Minibinder design against a Eubacteriales head decoration protein

A lysine projecting from a helix marked this site on the head decoration protein from Eubacteriales, offering a binder its charge, its long hydrocarbon stem and its backbone. The rest of the site was mostly strands and loops, and the binder was a 75-residue minibinder. Every structure and binding effect described here was predicted by computation, not measured.

Target sequence: MANLVEKREFTPKKFYAGEFPVVTDTGTAGKEIAQYDMIMSVTDSTSGAVTLEPATTAGIANVVGIAVNAAKAEEPVVYIMTGEVFADAVNIGAVDAAAAKAALRKLSIFLK

Starting binder sequence: SSAAERAEMIQLIMQMIDYMVQEGGFSIEEIANDDIILGNLIKTAQKLSGRSMKMTLRDAKEAVEAYREKMAAQQ

Modelled complex:
């Protein structure tokens, strides 16, 4: 996906912090998402549909990555599922910092 | 073709494991024993390769074992 040159050129100063491969995926926002929100998946118990929302403490086990774009409900959101990023660029909301770091580390998202 | 696909995915998983160990502070045992980590390695390798081949946790554990053998040979 990204190569060395593109990684440096794409976002050299604020978000991307290293050489670990950045891999992205796309989902549908279930609620408003801000750029660089840590996000979680939510499954509708009736329909089985999966949407993405800003992560909460209760949903920490369902964290899937960090949003690259802001999105309104029902809009597409692109998120990184792996990569090295600056910790102070990521919006973790009310989630405990150590818990967020640990959850992201399991995805190979490393806060720097 | 199928065998080549599998070999490519195993190589990608091994490369990610190497980075996690060398730069990420993981031990090989930590990776080998955590199904969440192994599942995410599979998902990431599928995305990086663009392959539709389904891999199991057993396949990811084989990649960890291959990595362990590689690292043992380097000492």
């Amino acid at each position: 996906m990204a190569n060395l040159v593109e990684k440096r050129e794409f976002t050299p100063k604020k978000f991307y912090a290293g050489e670990f491969p950045v891999v992205t995926d796309t989902g549908t926002a279930g609620k408003e998402i801000a750029q660089y929100d840590m996000i979680m998946s939510v499954t509708d118990s009736t329909s089985g549909a999966v949407t993405l929302e800003p992560a909460t403490t209760a949903g920490i086990a369902n964290v899937v990555g960090i949003a690259v774009n802001a999105a309104k409900a029902e809009e597409p959101v692109v998120y990184i599922m792996t990569g090295e990023v600056f910790a102070d660029a990521v919006n973790i909301g009310a989630v405990d910092a150590a818990a967020a770091k640990a959850a992201l580390r399991k995805l190979s998202i490393f806060l720097k | 073709s199928s065998a080549a696909e599998r070999a490519e995915m195993i190589q990608l998983i091994m490369q990610m494991i190497d980075y996690m160990v060398q730069e990420g502070g993981f031990s090989i045992e930590e990776i080998a024993n955590d199904d969440i980590i192994l599942g995410n390695l599979i998902k990431t390798a599928q995305k990086l390769s663009g392959r539709s081949m389904k891999m199991t946790l057993r396949d990811a554990k084989e990649a960890v074992e291959a990595y362990r053998e590689k690292m043992a040979a380097q000492q």

In the starting model, binder Asp34, Ile36, Ile37 and Asn40 gathered around that lysine, target Lys106. Further along the binder's third helix, Lys43, Thr44, Lys47 and Leu48 lay across the target strands bearing Val23, Asp25 and Met81. Binder Met16 and Tyr19 covered target Phe20, while binder Phe26 and Glu30 met target Arg105.

1. For the Tyr19Phe mutant, predicted affinity stayed level with the starting design. This first-helix position lost its hydrogen bond and packing with target Glu84 but kept its ring against target Phe20, suggesting that the hydroxyl contributed little. Tyrosine was retained.

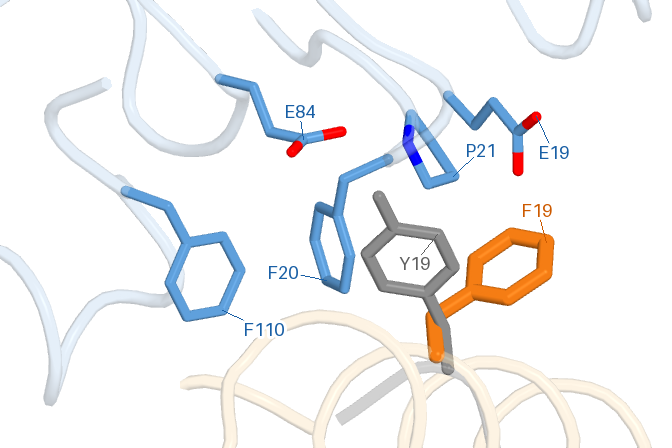
Tyr19Phe, with the old side chain in gray, the new one in orange, and target residues including Phe20 and Glu84 in blue. Only one of the repeated predictions is pictured each time, with dashes for its possible hydrogen bonds; the description keeps to bonds found in a majority of the models.

2. Computationally, the binder carrying Ile37Met bound less well than the starting design. Isoleucine had rested against target Lys106, whereas the mutant could not be placed reliably on the target. A compact, branched side chain may have fitted the lysine's stem better than flexible methionine, and Ile37 stayed.

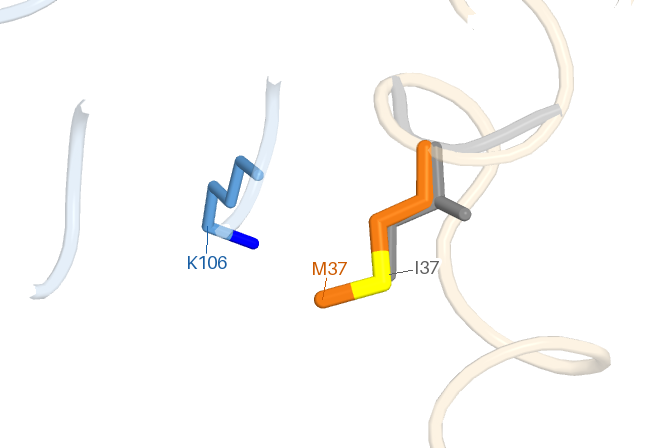
Ile37Met beside target Lys106.

3. The Phe26Tyr mutant's predicted grip was looser than before, and it was dropped. Phenylalanine, in the loop after the binder's first helix, had lain against target Arg105 and Phe110. With tyrosine no dependable binding arrangement emerged, perhaps because the added hydroxyl lacked room or a partner.

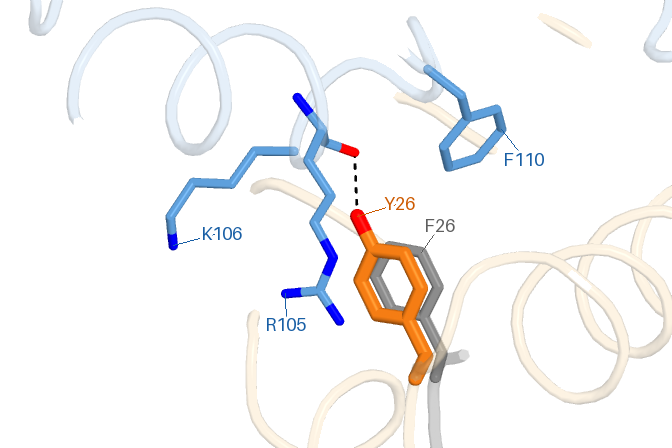
Phe26Tyr with target Arg105, Lys106 and Phe110.

4. The computed consequence of Phe26Leu was preserved binding. Leucine kept the contact with target Arg105 but not Phe110, and the backbone of binder Gly24 gained a hydrogen bond to that arginine. Binder Ile36 and Asn40 lost their packing against target Lys106 and Leu107, respectively. An aromatic ring seemed dispensable here, though Phe26 remained.

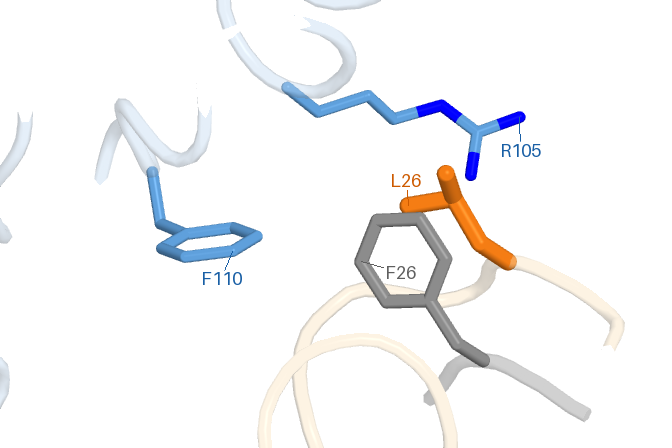
Phe26Leu with target Arg105 and Phe110.

5. Swapping in Lys43Arg made a stronger predicted binder, which became the best design so far. Both side chains leaned on target Met81. Elsewhere, binder Asp34 gained packing against target Lys106, while binder Met16 and Tyr19 lost theirs against target Phe20 and Glu84, respectively. Arginine's broad, flat tip may have covered the methionine better, but the contacts did not clearly explain the gain.

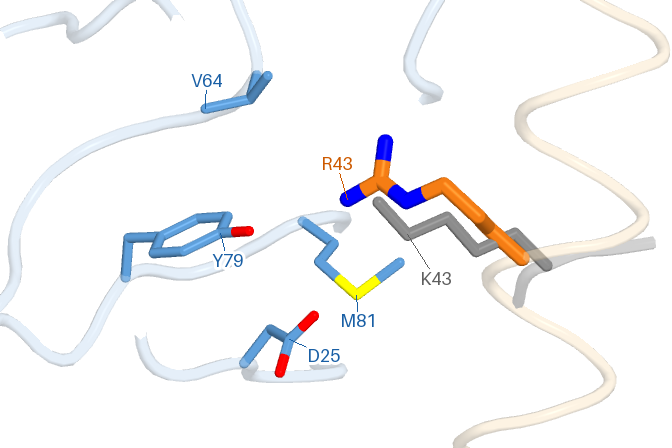
Lys43Arg among target Asp25, Val64, Tyr79 and Met81.

6. For the Arg43Met mutant, predicted affinity fell far below that of the best design so far. Arginine's contact with target Met81 gave way to a complex too uncertain to interpret. Hydrophobic length alone apparently could not replace a charged, hydrogen-bonding tip, and arginine was kept.

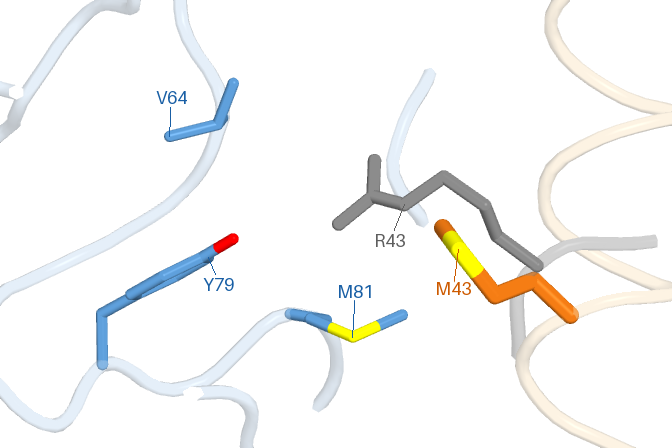
Arg43Met with target Val64, Tyr79 and Met81.

7. In the calculations, the binder carrying Arg43Ala compared unfavorably with the best design so far and was set aside. Alanine only grazed target Met81, which arginine had covered. Together with the methionine result, this suggested that the position needed both reach and positive charge.

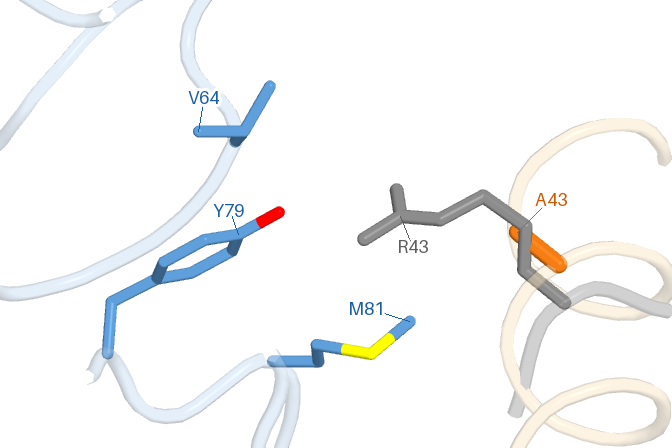
Arg43Ala with target Val64, Tyr79 and Met81.

8. The Tyr19Val mutant's modelled hold was looser than that of the best design so far, so tyrosine stayed. Valine still touched target Phe20 and added target Pro21, so the contacts alone did not explain the loss. Since phenylalanine had been tolerated, a broad aromatic face probably mattered here.

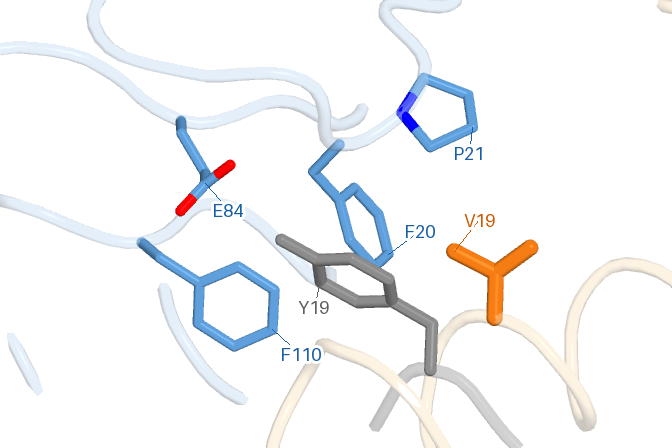
Tyr19Val near target Phe20, Pro21, Glu84 and Phe110.

9. Glu23Arg strengthened predicted binding and was carried forward alongside Lys43Arg. The glutamate, on the binder's first helix, had made no lasting contact, while arginine just reached target Glu19. Reversing the charge near that acidic residue plausibly turned repulsion into attraction, even without close packing.

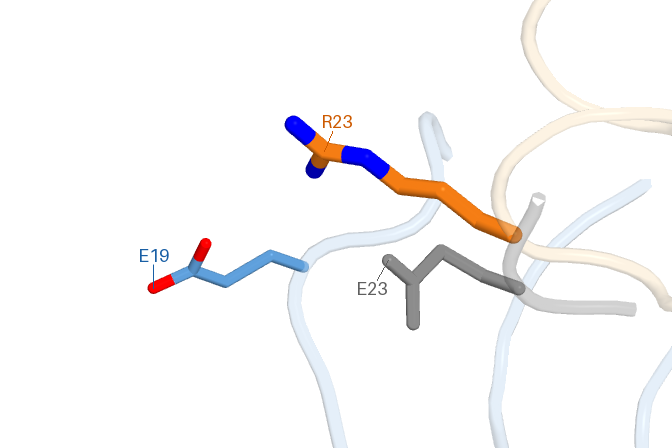
Glu23Arg beside target Glu19.

10. Introducing Lys47Glu left a far weaker predicted binder than the best design so far, and it was discarded. Lysine had lain against target Asp25 and Met81 and formed a salt bridge with the aspartate. The mutant had no trustworthy bound position, probably because two negative charges now faced each other.

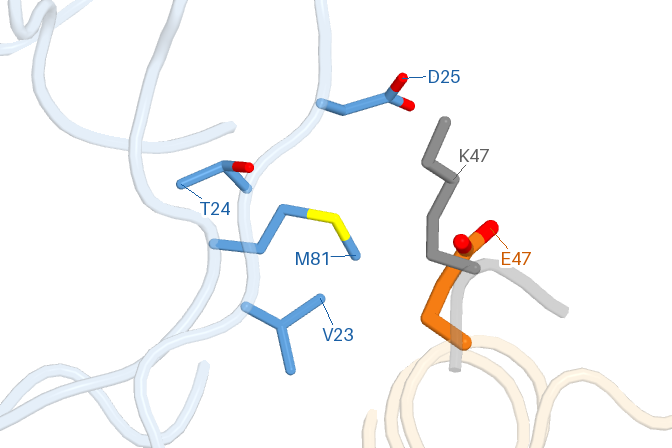
Lys47Glu with target Val23, Thr24, Asp25 and Met81.

11. For the Arg43Lys reversion, computed affinity stayed level with the best design so far. In that design, arginine touched target Met81 and hydrogen-bonded to target Tyr79 and the backbone of target Val64. Lysine lost only the Val64 bond, while binder Arg23 gained a salt bridge to target Glu19. Either positive residue seemed to serve in this background, despite arginine's earlier advantage. Arg43 was retained.

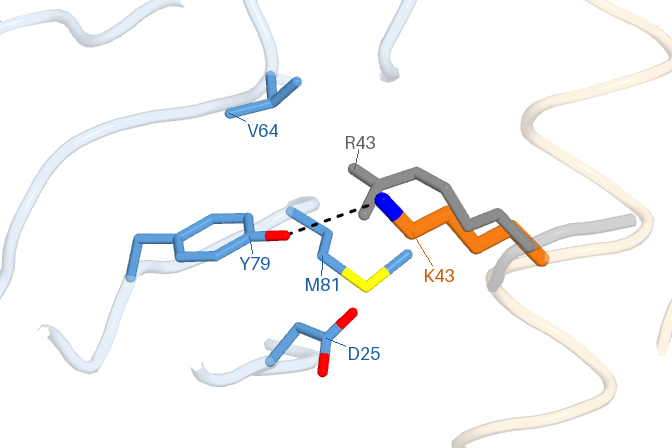
Arg43Lys among target Asp25, Val64, Tyr79 and Met81.

12. Computationally, the binder carrying Phe26Pro bound far less well than the best design so far and went no further. Proline kept target Arg105 but lost target Phe110. Leucine had given up the same contact without penalty, so the likelier cause was proline's short reach or its constraint on the loop backbone.

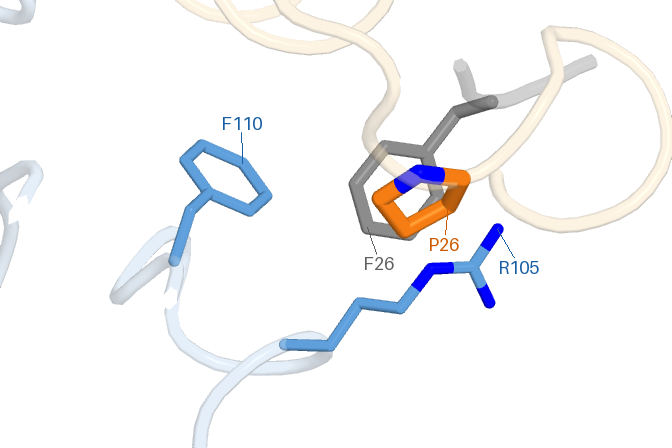
Phe26Pro with target Arg105 and Phe110.

13. The Thr44Val mutant's predicted grip was tighter than before, making it the best design so far. Both residues sat against target Val23, and exchanging a hydroxyl for a methyl group probably suited that nonpolar neighbor. Binder Asn40 also gained a hydrogen bond to the backbone of target Leu107. Hydrogen bonds from the binder's Gly25 backbone to target Arg105, and from binder Arg43 to target Tyr79, were lost.

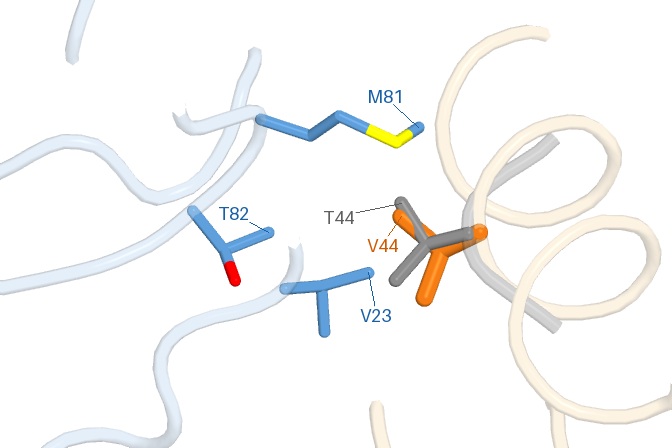
Thr44Val with target Val23, Met81 and Thr82.

14. The predicted consequence of Lys61Arg was weaker binding than in the best design so far, and lysine stayed. Neither residue, on the binder's fourth helix, made sustained contact with the target. The binder's Gly25 backbone regained its bond to target Arg105, and binder Lys47 lost its packing against target Thr24, but these remote shifts offered no clear explanation.

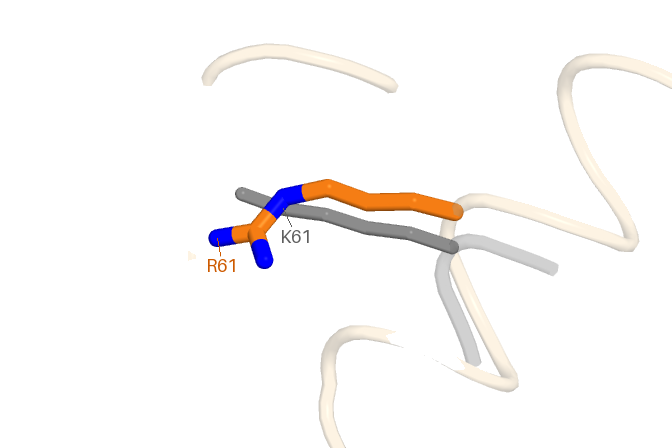
Lys61Arg, with no target residue near enough to be drawn.

15. Swapping in Asn40Met left a weaker modelled binder than the best design so far, so asparagine was kept. Methionine still touched target Leu107 but could not reproduce the hydrogen bond to its backbone. New packing between binder Met16 and target Thr82 apparently did not compensate for that polar link.

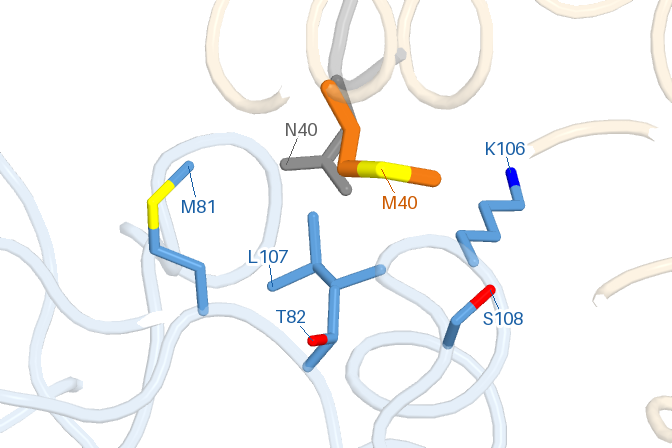
Asn40Met among target Met81, Thr82, Lys106, Leu107 and Ser108.

16. For the Gly24Leu mutant, predicted affinity fell sharply from the best design so far, and the replacement was rejected. The loop glycine had only brushed target Phe20, Arg105 and Phe110, whereas leucine pressed against target Glu84 and Phe110. Binder Tyr19 traded target Pro21 for Glu19 and Glu84, and binder Asp34 and Lys47 lost packing against target Lys106 and Thr24, respectively. The added bulk may have displaced the binder or disturbed a turn that required glycine.

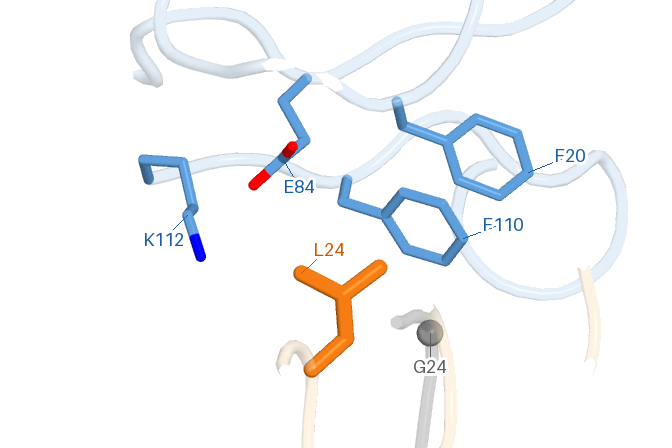
Gly24Leu with target Phe20, Glu84, Phe110 and Lys112.

The best design overall carried Glu23Arg/Lys43Arg/Thr44Val. It was predicted to bind far better than the starting design, and its interface was modelled with confidence.

Final binder sequence: SSAAERAEMIQLIMQMIDYMVQRGGFSIEEIANDDIILGNLIRVAQKLSGRSMKMTLRDAKEAVEAYREKMAAQQ

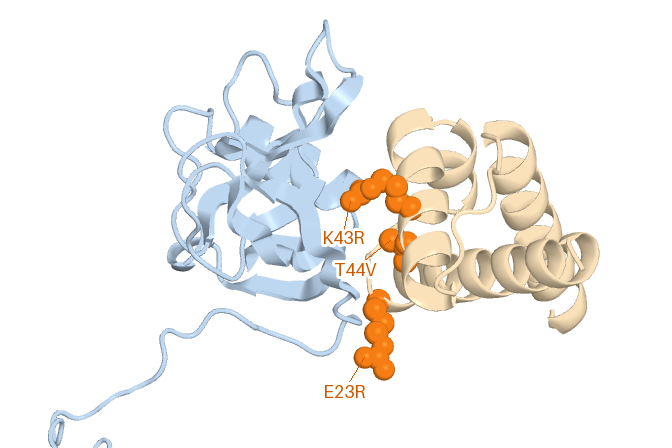
The final complex, with the target in pale blue, the binder in pale orange, and the Glu23Arg/Lys43Arg/Thr44Val side chains as orange spheres.

The predictions favored positive binder side chains at three places: Arg23 paired with target Glu19, Lys47 paired with target Asp25, and arginine or lysine at 43 over target Met81. They also favored an aromatic ring at binder position 19 against target Phe20, phenylalanine or leucine at 26 against target Arg105, and valine at 44 against target Val23. At the target's helix, they preferred binder Ile37 beside Lys106 and binder Asn40 bonded to the Leu107 backbone. Binder Glu30 and Asp34 supplied salt bridges to target Arg105 and Lys106, and binder Met16, Ile36 and Leu48 added packing, though none of these was varied.

The predictions most strongly disfavored an acid at binder position 47, methionine at 43, proline at 26 and leucine in place of Gly24. They also counted against valine at 19, tyrosine at 26, methionine at 37 or 40, alanine at 43 and, for no evident reason, arginine at 61.